Biochemist: Let's start with the two chains. The target is the cell division inhibitor SulA from Oceanospirillaceae, possibly just one domain of it.
Target: MIQVRNHRGRSHLGLLPKTENNQIHQKTTSAKADFGKITEIVTSSGELNDIPLLMPLLAQLSHEDRWFAWISPPVNLPRSLLENAGIDLSKVILLYPDAQHSVLHLAKKALSAGTCHAVISWAEEISEHEIKNLEQSAQLGRSNGILIRRRHHH
The binder is an 86-residue minibinder.
Starting design: GRERERRAEEALETLARAIEAGVPEDSEELIKAANAAVRAASRQEDPEVRRRLGRRLERVVDIGDEKGVLDSVQVYILRKVAKKLQ

Here is the predicted structure of the unmutated complex.
Amino acid sequence: MIQVRNHRGRSHLGLLPKTENNQIHQKTTSAKADFGKITEIVTSSGELNDIPLLMPLLAQLSHEDRWFAWISPPVNLPRSLLENAGIDLSKVILLYPDAQHSVLHLAKKALSAGTCHAVISWAEEISEHEIKNLEQSAQLGRSNGILIRRRHHH
Amino acid sequence: GRERERRAEEALETLARAIEAGVPEDSEELIKAANAAVRAASRQEDPEVRRRLGRRLERVVDIGDEKGVLDSVQVYILRKVAKKLQ
């Protein structure tokens, strides 16, 4: 069973609302509206197949001018599954934590580097303070982040 | 064409100058230069041009690593890009 829940209270899902951008032509320069956001997706399983809108989103993000960083993706991702979904793996940078670099450190640097327009991370729960820090990194790098974590049931 | 290639070379030179000047990795200037260089190199349709730009990017990253102006994740990311361009 898959449940997607917004724990932030803002009701914004982040990366797909294009009608909002079109409706604000009269007030804003549109250059800043499309970056600096962190979207959290909570799932019961954590697997890519259990989030039906995720594969199309990953495919879309892999066809941009800049690079797409993946941090700690699930180890059982068949290349053929990803390519059949339309993902251009040649534009994907795989990053893995090690003794010197935590998931949070990698996410912060990848979001702020300027090389990537998008970062997706499979991570344990990240506090609101840490999410605000990631938002600042995304603003600096003109990028967006997606955090996927597994919901804990009682 | 040749004008797109010259723009890509200019973007790489701008990144090289930012690294040589010792601009901190998370500064707006370095981020803008990295954005421009990656975009310009990624737009090249000619494989020989892309490979040459990728080799140049790798040399610029090596200099940044040697000078200590790029941290280990920045070097890792930019080397991955440079290799995929080659």
């Amino acid at each position: 069973m898959i449940q997607v829940r917004n724990h932030r209270g803002r009701s914004h899902l982040g990366l797909l609302p294009k009608t909002e951008n079109n409706q604000i032509h009269q007030k804003t320069t549109s250059a800043k509206a499309d970056f600096g956001k962190i979207t959290e997706i909570v799932t019961s399983s954590g697997e890519l197949n259990d989030i039906p809108l995720l594969m199309p989103l990953l495919a879309q993000l892999s066809h941009e001018d800049r690079w797409f960083a993946w941090i700690s993706p699930p180890v059982n991702l068949p290349r053929s599954l990803l390519e059949n979904a339309g993902i251009d793996l040649s534009k994907v940078i795989l990053l893995y934590p090690d003794a010197q670099h935590s998931v949070l450190h990698l996410a912060k640097k990848a979001l702020s580097a300027g090389t990537c327009h998008a970062v997706i991370s499979w991570a344990e729960e990240i506090s609101e303070h840490e999410i605000k820090n990631l938002e600042q990194s995304a603003q600096l790098g003109r990028s967006n982040g997606i955090l996927i974590r597994r919901r804990h049931h009682h | 064409g040749r004008e797109r290639e010259r723009r890509a070379e200019e973007a790489l030179e701008t990144l090289a100058r930012a690294i040589e000047a010792g601009v901190p990795e998370d500064s707006e200037e370095l981020i803008k230069a990295a954005n421009a260089a990656v975009r310009a190199a990624s737009r090249q349709e000619d494989p020989e041009v892309r490979r040459r730009l990728g080799r140049r990017l790798e040399r610029v990253v090596d200099i940044g690593d040697e000078k200590g102006v790029l941290d280990s994740v920045q070097v890792y990311i930019l080397r991955k890009v440079a290799k995929k361009l080659q």
How does it sit?

Structural biologist: Mostly through two helices. Helix 4 of the binder runs over the target's strand residues I93 and L95, with V73 near the target's H105 and L106 and with V81, K84 and L85 around its W67. Helix 2 lies near the target's G114, T115 and L140. At the edges, the binder's E25 and D71 form salt bridges with the target's K109, and its R43 pairs with D65. Keep in mind that the structures and the changes in binding we discuss are all computed; nobody has measured them.

Biochemist: First mutant: A34I. A34 is on helix 2 and only grazes the target's A113. Does the substitution leave binding intact?

Structural biologist: Yes, predicted binding is essentially untouched, so the template stays as it is. I34 now packs against the target's G114. The extra greasy surface probably finds too little to cover there to matter.

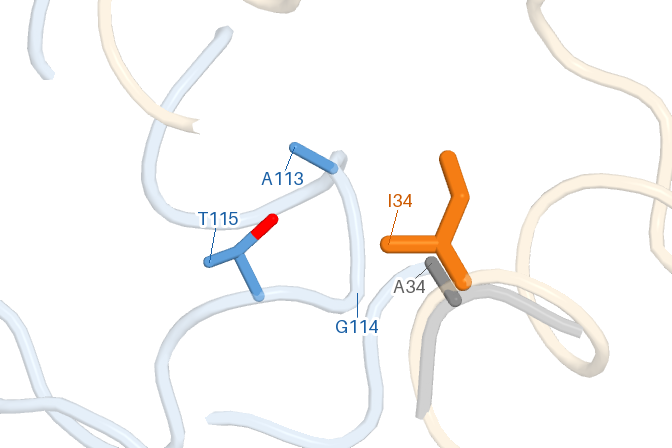
Close-up of A34I on the binder, with the target's A113, G114 and T115. Throughout, dashed lines are the polar contacts of just the one model drawn; the text follows the consensus of the predictions, so the two can differ.

Biochemist: Next is N35S, one position along. N35 packs against the target's G114. Is this mutant an improvement over the template for binding the target?

Structural biologist: Yes, a predicted improvement, and S35 joins the template. The serine still packs on G114 and its side chain also hydrogen-bonds to that residue's backbone. Elsewhere, the binder's K80 gains a hydrogen bond to the backbone of L94. A small polar side chain probably suits the tight space beside a glycine.

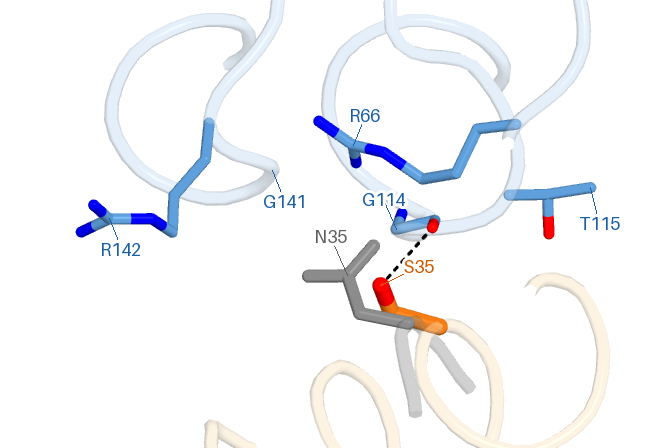
Close-up of N35S on the binder, with the target's R66, G114, T115, G141 and R142.

Biochemist: Now helix 4, with I77Y. I77 packs on the target's L95, A110 and T115. With tyrosine there, does the binder become less sticky toward the target?

Structural biologist: Yes, far less sticky by prediction, so I77 stays. Y77 does touch L95, A110, A113 and C116, and hydrogen-bonds to T115. But the binder's R39 loses its salt bridge with D65, and D71 loses its packing on K109. The bulky ring probably fits poorly and disturbs its surroundings.

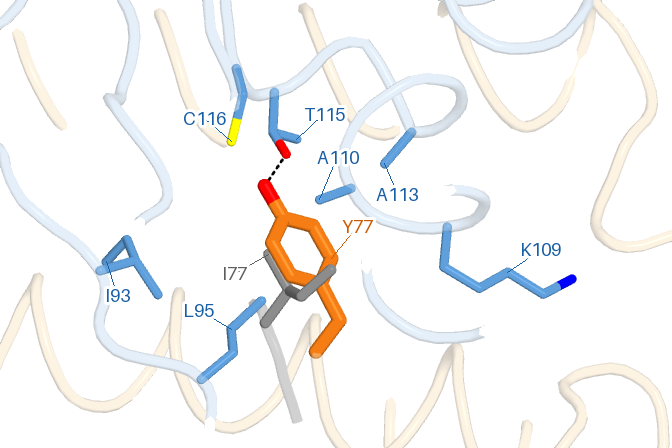
Close-up of I77Y on the binder, with the target's I93, L95, K109, A110, A113, T115 and C116.

Biochemist: Same position, but I77Q, replacing the same contacts with L95, A110 and T115. Better binder, worse binder, or equivalent?

Structural biologist: A far worse binder, as predicted, and the template is unchanged. The glutamine's side chain can't be placed with confidence, so I can't list contacts for it. A polar group is likely a poor replacement for isoleucine on this largely nonpolar patch.

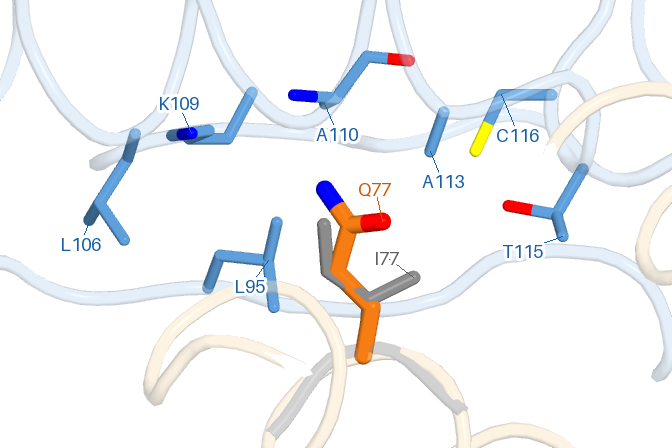
Close-up of I77Q on the binder, with the target's L95, L106, K109, A110, A113, T115 and C116.

Biochemist: Over to the loop after helix 2, with R43N. In the current template R43 makes only slight contact with the target's D65. Compared with the template, has binding improved?

Structural biologist: Yes, predicted binding has improved, and N43 is carried forward. The asparagine packs on D65 and its side chain hydrogen-bonds to the backbone there. Nearby, the binder's S42 now packs on W67, while V38 lets go of it. The shorter polar side chain seems to settle better against D65 than the long arginine did.

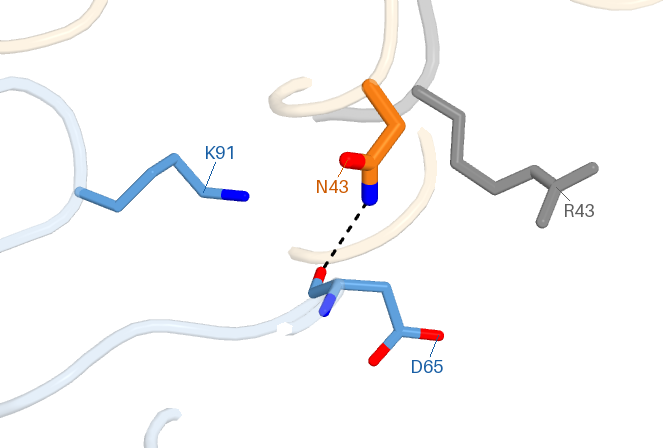
Close-up of R43N on the binder, with the target's D65 and K91.

Biochemist: Back to position 77, with I77V. The isoleucine currently reaches the target's L95, K109, A110 and T115. Does valine compromise binding relative to the template?

Structural biologist: Yes, it's predicted to compromise it badly, so isoleucine remains. V77 keeps only L95. Valine is just as nonpolar but smaller, and it probably leaves part of the patch uncovered.

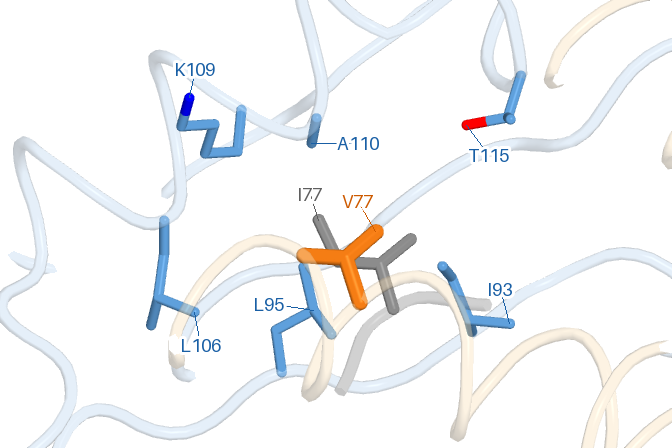
Close-up of I77V on the binder, with the target's I93, L95, L106, K109, A110 and T115.

Biochemist: K80Q, further along helix 4. K80 packs on the target's I93 and hydrogen-bonds to the backbone of L94. Does this substitution leave binding intact?

Structural biologist: Yes, and it's predicted to improve it, so Q80 enters the template. Yet the contacts don't explain why. Q80 keeps I93 but loses the bond to L94, and some packing by the binder's I31, R39 and S42 goes too.

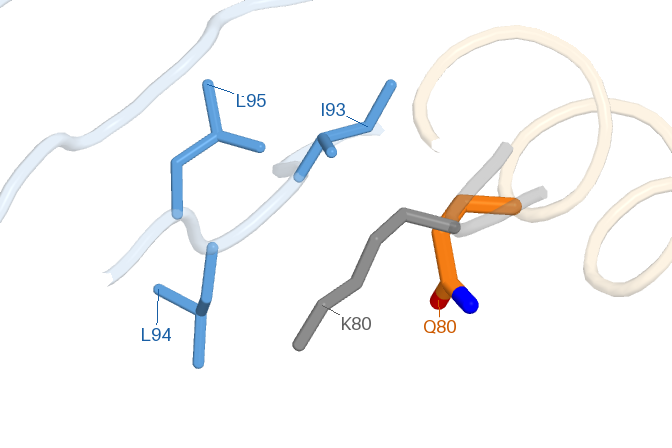
Close-up of K80Q on the binder, with the target's I93, L94 and L95.

Biochemist: I31V, on helix 2, where I31 packs on the target's L140. Is the mutant an improvement over the template?

Structural biologist: No, it's predicted to be on par, and I31 stays. V31 holds L140 and adds A113, and the binder's R39 picks up packing on D65. Both side chains are nonpolar, and the smaller one still seems to cover this spot.

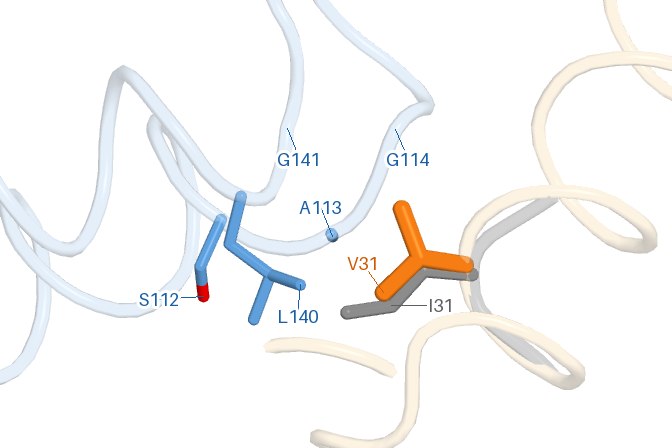
Close-up of I31V on the binder, with the target's S112, A113, G114, L140 and G141.

Biochemist: R39M, also on helix 2. R39 packs on the target's R66 even though the two carry like charges. Does removing that charge make the binder less sticky?

Structural biologist: Yes, far less sticky in the prediction, so the arginine stays. That's surprising on contacts alone: M39 packs on both R66 and D65, and the binder's Q80 regains a hydrogen bond to the backbone of L94. Nothing in the contacts accounts for the drop.

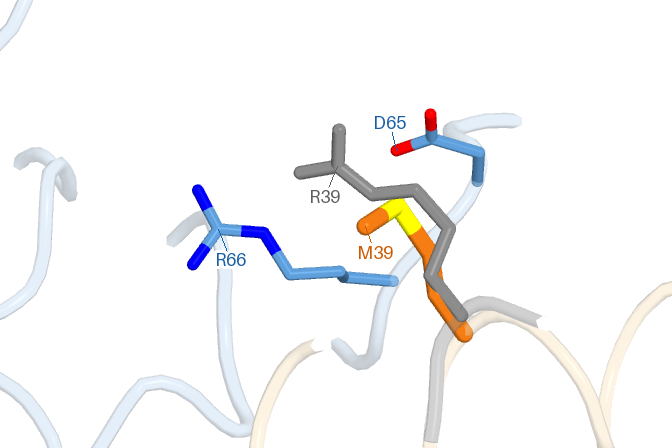
Close-up of R39M on the binder, with the target's D65 and R66.

Biochemist: L78A, on helix 4. L78 packs on the target's T115. Better binder, worse binder, or equivalent?

Structural biologist: Far worse, by prediction, and L78 is kept. A78 has no steady contact with the target, and the neighboring I77 also loses T115. The binder's R39 and V81 each gain a contact, which evidently doesn't compensate. The likely cause is the lost nonpolar bulk.

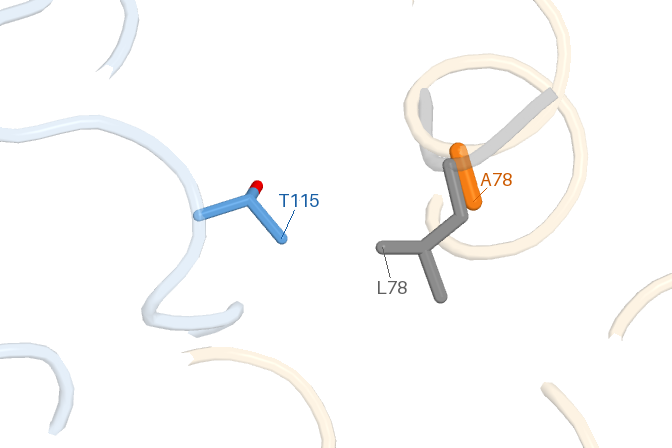
Close-up of L78A on the binder, with the target's T115.

Biochemist: Q74I, nearer the start of helix 4. Q74 packs on the target's A113. Has binding improved over the template?

Structural biologist: No, predicted binding is on a par, so Q74 stays. I74 keeps A113 and adds K109, and the binder's V38 gains W67. The spot seems to accept either a polar or a nonpolar side chain of moderate size.

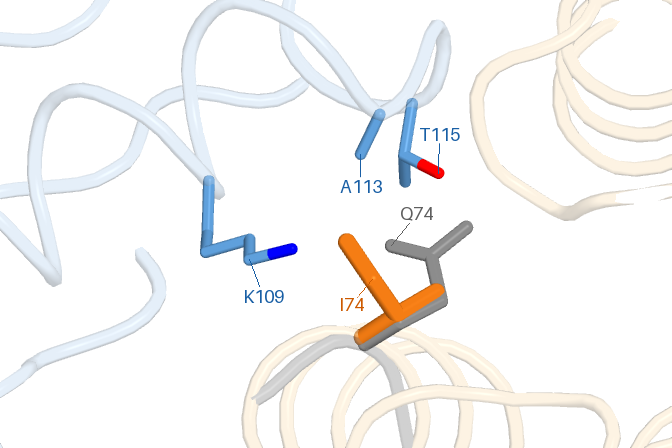
Close-up of Q74I on the binder, with the target's K109, A113 and T115.

Biochemist: Position 35 again, this time S35Q. The serine packs on the target's G114 and hydrogen-bonds to its backbone. Does glutamine compromise binding?

Structural biologist: Yes, it's predicted to weaken it, and the serine stays. Q35 packs on G114 and R66 but loses the hydrogen bond. The binder's R39 and N43 both gain packing on D65, without rescuing the result. A longer side chain probably can't use the space beside the glycine as well.

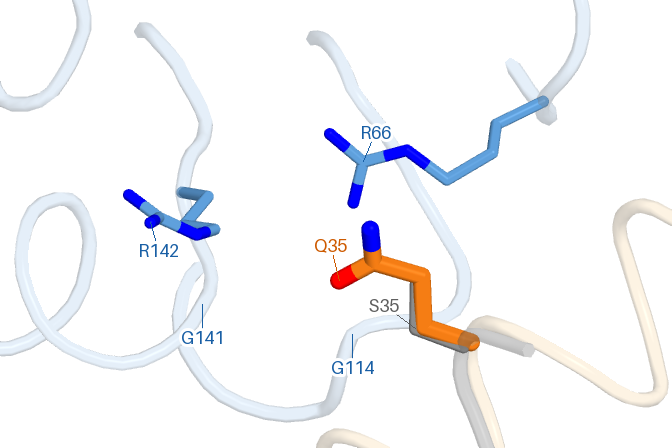
Close-up of S35Q on the binder, with the target's R66, G114, G141 and R142.

Biochemist: R39D next, a full charge reversal where R39 packs on the target's R66. Does it leave binding intact?

Structural biologist: Yes, the prediction is essentially unchanged, and the template keeps R39. D39 hardly contacts R66. Swapping like charges for opposite ones may offset the lost packing.

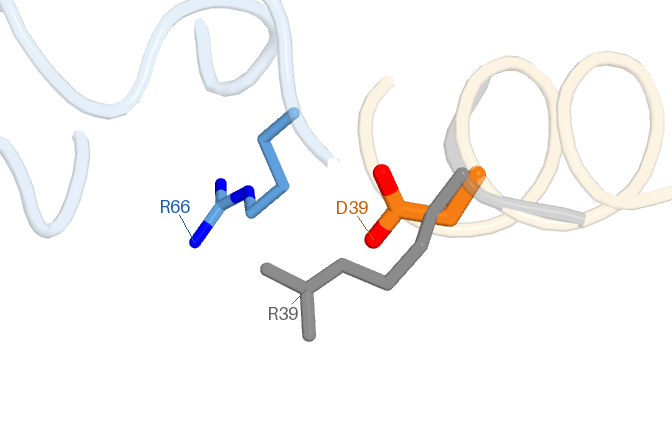
Close-up of R39D on the binder, with the target's R66.

Biochemist: V81A, near the end of helix 4. V81 packs on the target's W67. Is this mutant an improvement over the template?

Structural biologist: No, it's a large step backward in the prediction, so V81 stays. The model doesn't place A81 reliably. Alanine offers less nonpolar surface to the tryptophan, which is the likely reason.

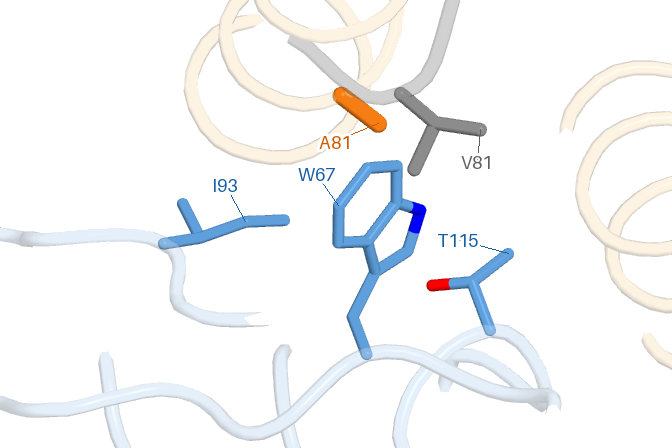
Close-up of V81A on the binder, with the target's W67, I93 and T115.

Biochemist: One more at position 77: I77L. The isoleucine packs on the target's L95, A110 and T115. Does the binder become less sticky?

Structural biologist: No, equally sticky by prediction, and the template is unchanged. L77 keeps all three contacts and adds I93. Elsewhere, the binder's V38 trades T115 for W67, and V73 loses H101. Leucine matches isoleucine in size and greasiness, so it probably covers the same patch.

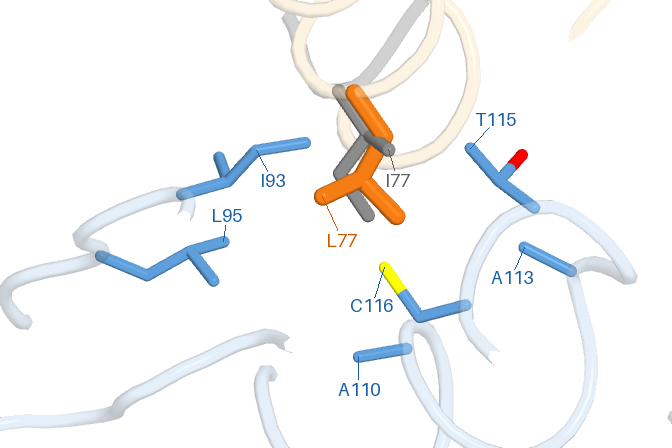
Close-up of I77L on the binder, with the target's I93, L95, A110, A113, T115 and C116.

Biochemist: K84Y, near the binder's C-terminus. K84 packs on the target's W67 and hydrogen-bonds to the backbone of V92. Better, worse, or equivalent?

Structural biologist: A worse binder, as predicted, so K84 stays. Y84 packs on W67, S90 and K91 but gives up the bond to V92. The binder's L85 also loses W67, and its S42 loses a hydrogen bond there. The added aromatic surface doesn't seem to repay those losses.

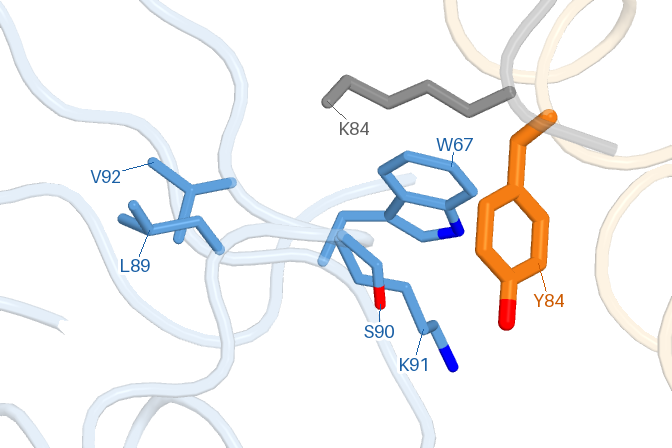
Close-up of K84Y on the binder, with the target's W67, L89, S90, K91 and V92.

Biochemist: And Q74Y, with Q74 packing on the target's A113. Has binding improved over the template?

Structural biologist: No, predicted binding has declined sharply, and Q74 remains. Y74 still packs on A113 and even hydrogen-bonds to its backbone. However, the binder's D71 loses packing on K109, and I77 loses T115. The large ring may be crowding its neighbors.

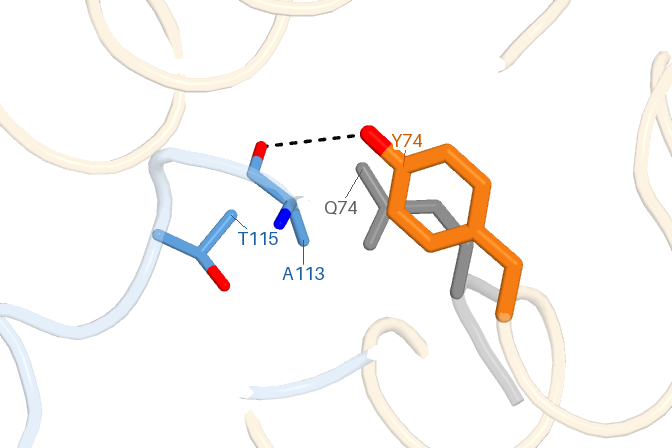
Close-up of Q74Y on the binder, with the target's A113 and T115.

Biochemist: So where does that leave the design?

Structural biologist: The overall best carries N35S, R43N and K80Q, and is predicted to bind far better than the starting design.
Final design: GRERERRAEEALETLARAIEAGVPEDSEELIKAASAAVRAASNQEDPEVRRRLGRRLERVVDIGDEKGVLDSVQVYILRQVAKKLQ

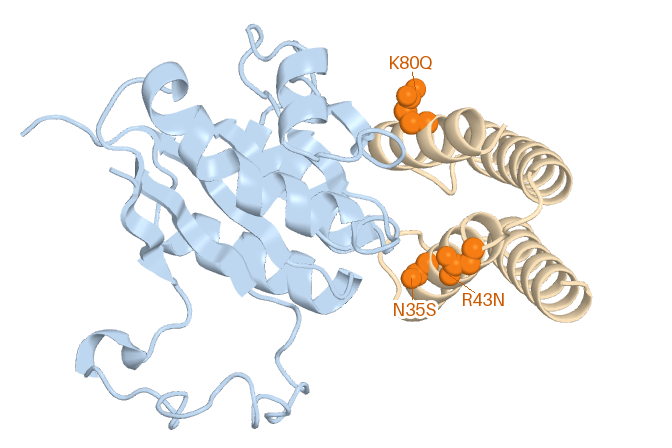
The whole final complex, with the target in pale blue, the binder in pale orange and the side chains that differ from the start as orange spheres.

Biochemist: What does this target want from a binder, then?

Structural biologist: The predictions favor a nonpolar ridge on helix 4. Position 77 needs isoleucine or leucine against L95, A110 and T115; valine, glutamine and tyrosine all fall far behind. Keep leucine at 78 for T115 and valine at 81 for W67, since trimming either to alanine costs a lot. At 84, lysine is favored over tyrosine.

Beside G114, position 35 favors serine over asparagine or glutamine. Asparagine suits 43, near D65, and glutamine suits 80, though the reason there is unclear. Position 74 takes glutamine or isoleucine but not tyrosine. Position 39 tolerates arginine or aspartate but not methionine, which the contacts don't explain. Positions 34 and 31 are forgiving of the nonpolar swaps tried.

The acidic E25 and D71 both pair with K109 in the final model. That makes sense as charge matching, but neither was varied, so their importance is untested. Above all, avoid judging a substitution by its new contacts alone: several mutants gained some and were still predicted to bind worse.